Client: My target is a CGI-12-related protein from rosids: MGYDPYSAEFTRSVVVLSQLGKAGWERRSAVYKSWGWSEKDILVAFRKNPWSLMTSENKIMAVMKFFVEKMDCESLYLAEHPNLLMYSLEKRLIPRALVLHFLLRNKLIAKKPNLNTLFVYSEKLFLEKFVNCFDEAPQLLKLYRDQSDLSK

My starting minibinder is: SSEEEEQDKKDNIELARLLSLLKKAVKEGDIKLAKYYFLQYLDILIKKGLRSKKNKGMAIYAWSILFNKAAEIGDLDEMAFLVDKLFNDIVPQ

Where do they meet?

Consultant: All structures and outcomes here are computed, not measured. The binder's third and fourth helices cover two target patches, one around V14, L17 and W25, the other spanning K40 to R47. Of the residues we discuss, those numbered below 50 are the target's and the rest are the binder's.

Client: What about E72Q/D77Y? Binder E72 makes a backbone hydrogen bond to target R47, and D77 a salt bridge with K40.

Consultant: This mutant comes out behind the start in the prediction. Neither new residue holds a contact, the binder shifts, and A71 also loses its bond to R47. Losing these polar links probably contributes.

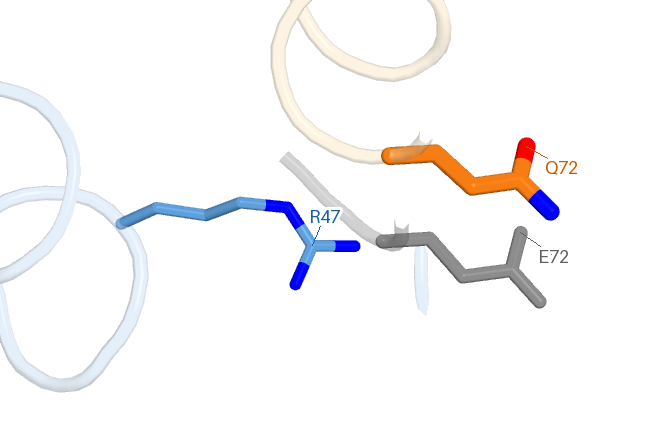
E72Q near target R47, with the old side chain gray, the new one orange and the target blue. Here and below, any dashes link polar atoms that lie close in one sampled model; the text follows the consensus of the predictions, so the two can differ.

Client: And M79F/F87H, in helix 4? M79 rests on target R47, and F87 on L17, G21, K22 and W25.

Consultant: It falls behind too, with no reliable placement on the target. Smaller, more polar histidine may fill F87's niche poorly, though either mutation could be responsible.

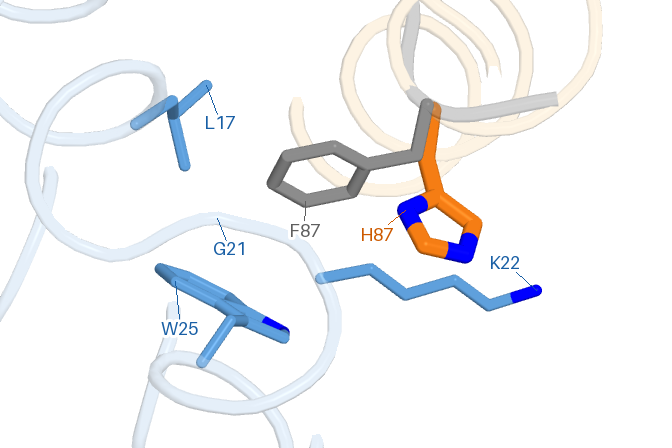
F87H overlaid on the earlier pose, with target L17, G21, K22 and W25.

Client: D77F/L86V? D77 pairs with target K40, and L86 in helix 4 touches L17.

Consultant: About level, so the start stays the running best. V86 touches V14 and L17, and the shifted helix 3 gains contacts with F10 and T11. These may offset losing the salt bridge and both backbone bonds to R47.

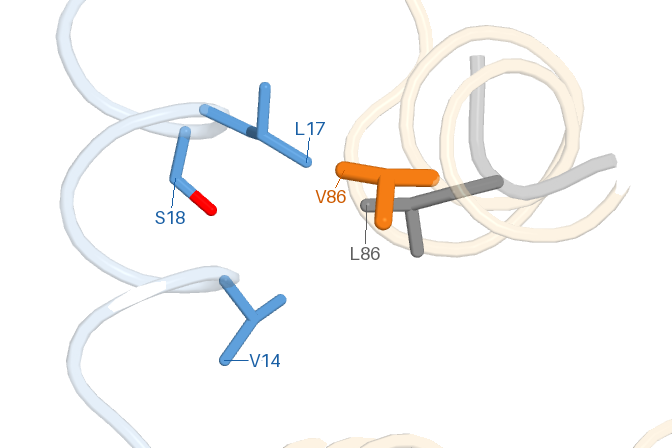
L86V with target V14, L17 and S18.

Client: R51G/I60K? Loop residue R51 has no lasting target contact, and I60 in helix 3 grazes V14.

Consultant: This comes out ahead and becomes the running best. K60 settles against V14 and the pose shifts, bringing N68 onto F10, while G51 makes no stable contact. Lysine's long hydrocarbon stem may suit V14, but the loop mutation could also matter.

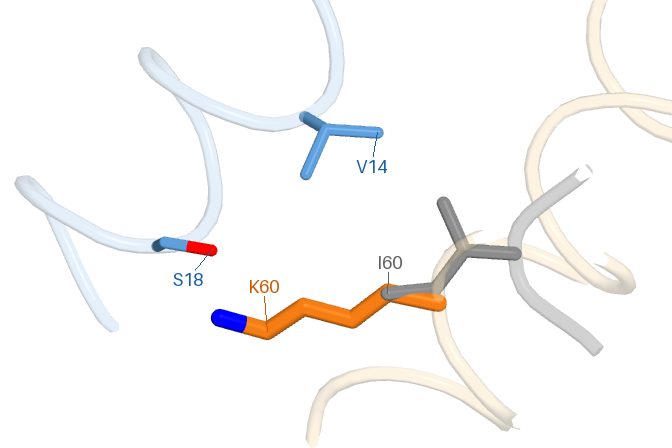
I60K with target V14 and S18.

Client: On that background, E72K/V83S? E72 bonds to target R47, and V83 in helix 4 lies against L17 and W25.

Consultant: The prediction puts it far behind, without a dependable pose. Serine is plausibly too small and polar for that greasy patch, and lysine may repel R47.

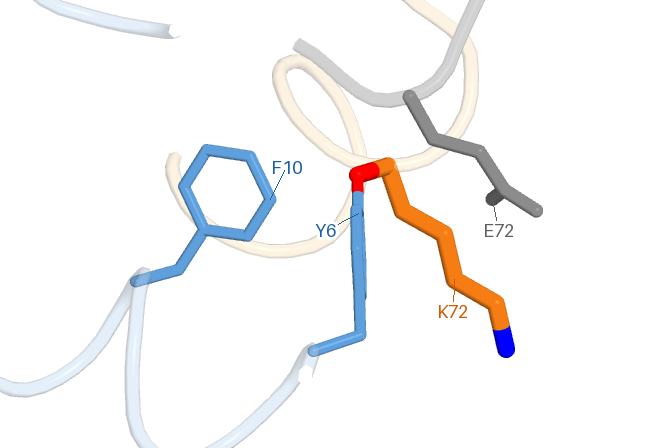
E72K with target Y6 and F10.

Client: L76R/F87H? L76 in helix 4 nestles against target K40, L43 and V44, while F87 occupies its niche by W25.

Consultant: Far behind, and no convincing complex emerges. Putting polar groups at both ends of this helix's hydrophobic face is the likely problem.

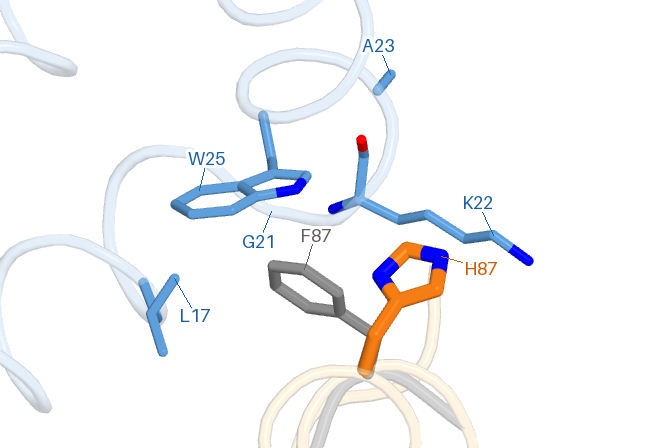
F87H overlaid on the earlier pose, with target L17, G21, K22 and W25.

Client: F67H/A71D, in helix 3? F67 touches target S13 and F46, and A71's backbone bonds to R47.

Consultant: It lands far behind, its placement uncertain. Histidine may be a poorer partner for F46, and aspartate may be costly to bury, even near arginine.

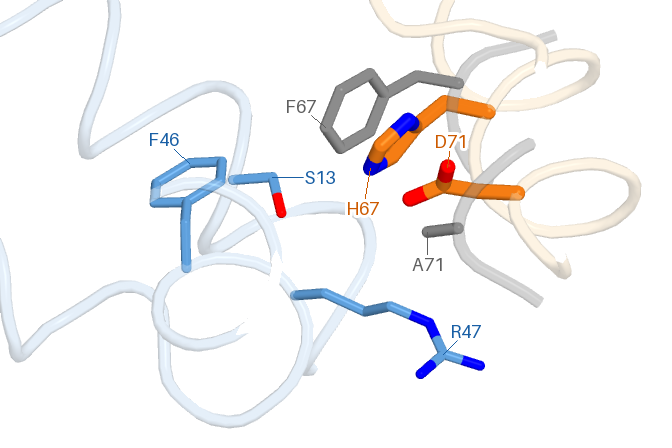
F67H/A71D overlaid on the earlier pose, with target S13, F46 and R47.

Client: How does L76I/F87M fare? L76 sits by target L43, and F87 by W25.

Consultant: Far behind, again with no trustworthy pose. Both replacements are hydrophobic, which suggests that shape also matters at one or both positions.

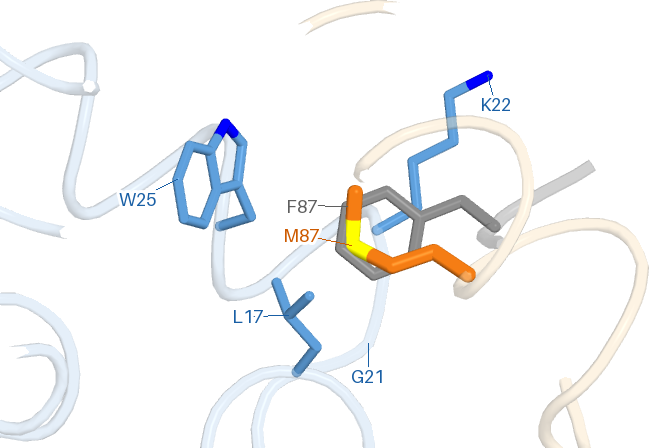
F87M with target L17, G21, K22 and W25.

Client: I65K/E72Y? I65 in helix 3 only brushes target F10, and E72 bonds to R47.

Consultant: It roughly ties with the running best and is not kept. K65 has no persistent contact, while Y72 retains the bond. A backbone bond can presumably survive a different side chain.

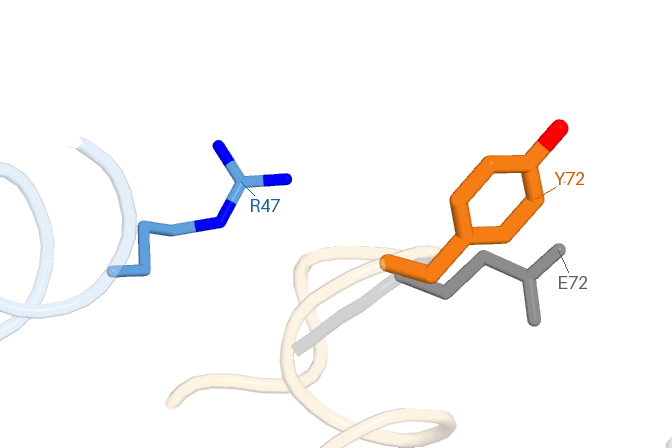
E72Y with target R47.

Client: S64Y/M79D? S64 in helix 3 now touches target F10, and M79 lies along L43 and R47.

Consultant: This mutant drops far behind and cannot be placed confidently. Tyrosine may crowd the target's loop, while aspartate lacks methionine's nonpolar reach.

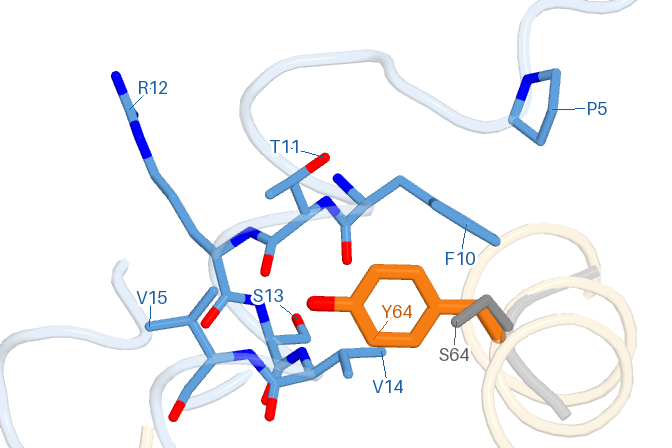
S64Y overlaid on the earlier pose, with target residues including F10, T11 and V14.

Client: L86M/V91D? L86 contacts target L17, and loop residue V91 skims S18.

Consultant: It comes out ahead, and both mutations carry forward. M86 still touches L17 and D91 still only skims S18, so the contacts don't explain the gain.

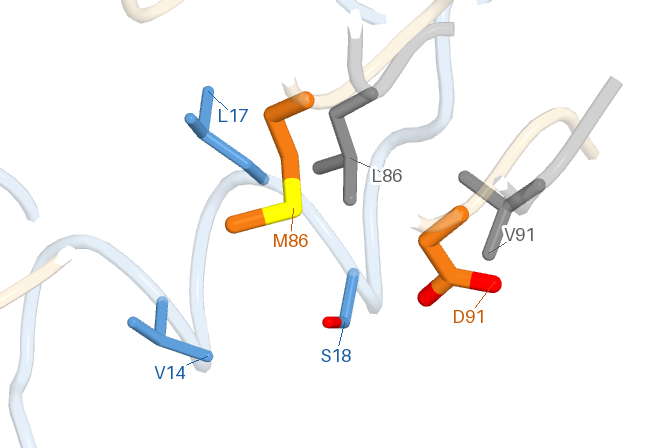
L86M/V91D with target V14, L17 and S18.

Client: K60E/F87Y? K60 now hydrogen-bonds to target S18, and F87 remains beside W25.

Consultant: Far behind in the prediction. Y87 keeps its packing and adds hydrogen bonds to the backbone of L17 and G21, and D91 bonds to S18. However, E60 touches V14 without bonding to S18, and E72 loses R47. The charge reversal, or burying a hydroxyl, may cost more than the new bonds repay.

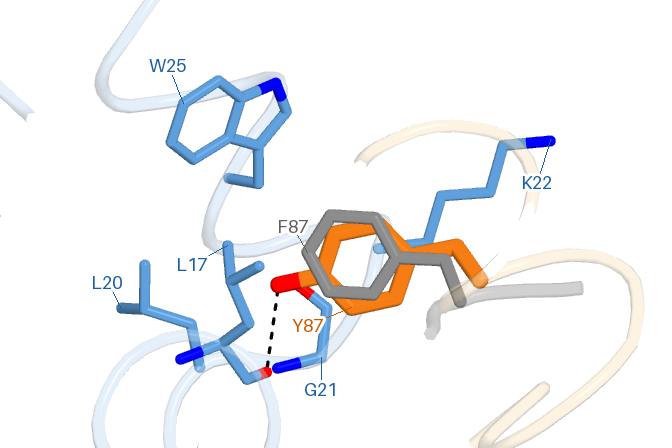
F87Y with target L17, G21, K22 and W25.

Client: And F87Y/D91G, with F87 in that same niche and D91 just reaching target S18?

Consultant: Also far behind, this time without a reliable pose. Tyrosine is common to both mutants, which casts suspicion on its hydroxyl without isolating it.

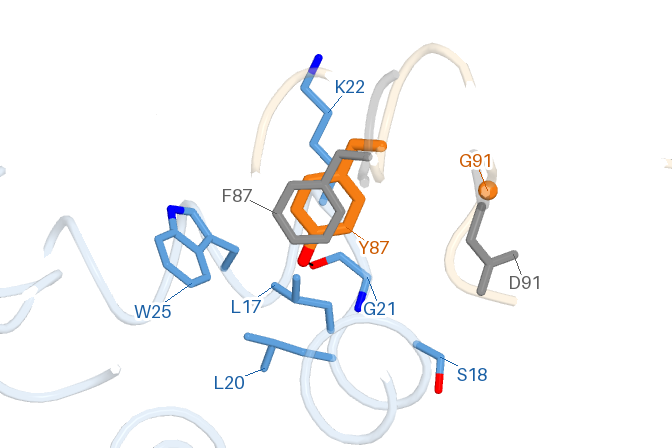
F87Y/D91G with target L17, S18, G21, K22 and W25.

Client: F67G/A71I? F67 rests on target S13 and F46, and A71 bonds to R47.

Consultant: It finishes far behind. I71 keeps the bond and leans on R47, and M79 and M86 gain contacts, but G67 loses touch with the target. Glycine probably leaves a gap and may loosen the helix.

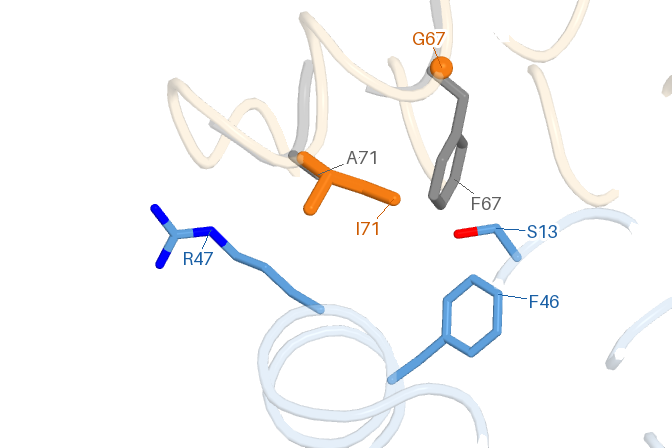
F67G/A71I with target S13, F46 and R47.

Client: L76Y/D77Y? L76 touches target K40, L43 and V44, and D77 pairs with K40.

Consultant: That comes out behind. Y76 keeps those contacts and hydrogen-bonds to R47, with some gains elsewhere, but the salt bridge and F67's contact with S13 disappear. Those losses may outweigh the additions, although the earlier D77F mutant stays level without the bridge.

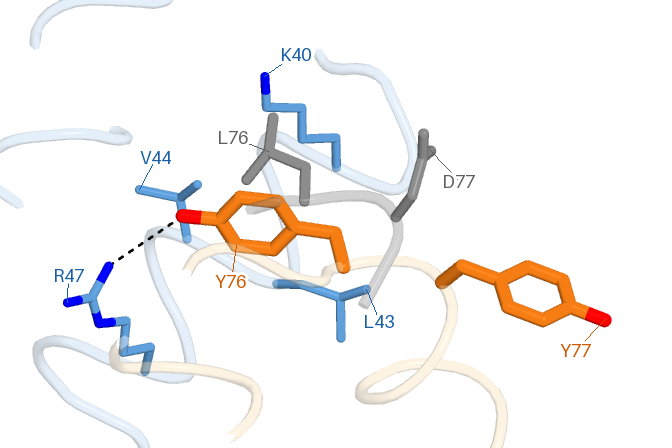
L76Y/D77Y with target K40, L43, V44 and R47.

Client: S52D/M86F? Loop residue S52 has no regular target partner, and M86 touches L17.

Consultant: This moves ahead and becomes the running best. F86 spans V14, L17 and S18, while D52 finds no steady partner and N88 loses its hydrogen bond to K22. The ring's broader coverage is a likely reason, though S52D may contribute.

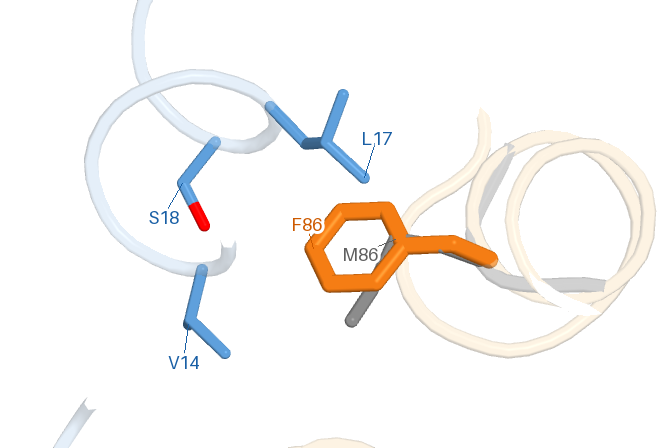
M86F with target V14, L17 and S18.

Client: Which design is best overall?

Consultant: That one, carrying R51G/S52D/I60K/L86F/V91D. It comes out far ahead of the start, with a confidently predicted interface: SSEEEEQDKKDNIELARLLSLLKKAVKEGDIKLAKYYFLQYLDILIKKGLGDKKNKGMAKYAWSILFNKAAEIGDLDEMAFLVDKFFNDIDPQ

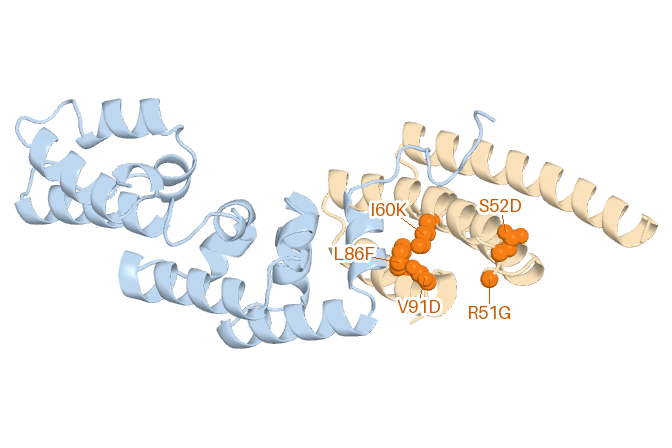
The final complex, with the target pale blue, the binder pale orange and mutated side chains as orange spheres.

Client: So what does this target want from a binder?

Consultant: The predictions favor a closely fitted hydrophobic face on two helices. That means phenylalanine at 87 beside target G21 and W25, phenylalanine at 67 against F46, and a nonpolar residue at 86 over L17, with phenylalanine in the best design. L76, M79 and V83 complete the face, along with W63, which no mutant tests.

Around it, they favor K60 reaching target S18, D77 pairing with K40, and backbone bonds from 71 and 72 to R47. They disfavor replacing F67 or F87, even with other aromatics, and putting charged or small polar residues at 76, 79 or 83. Extra hydrogen bonds alone do not ensure a predicted gain. Since every mutant carries two mutations, each single-position preference remains an inference.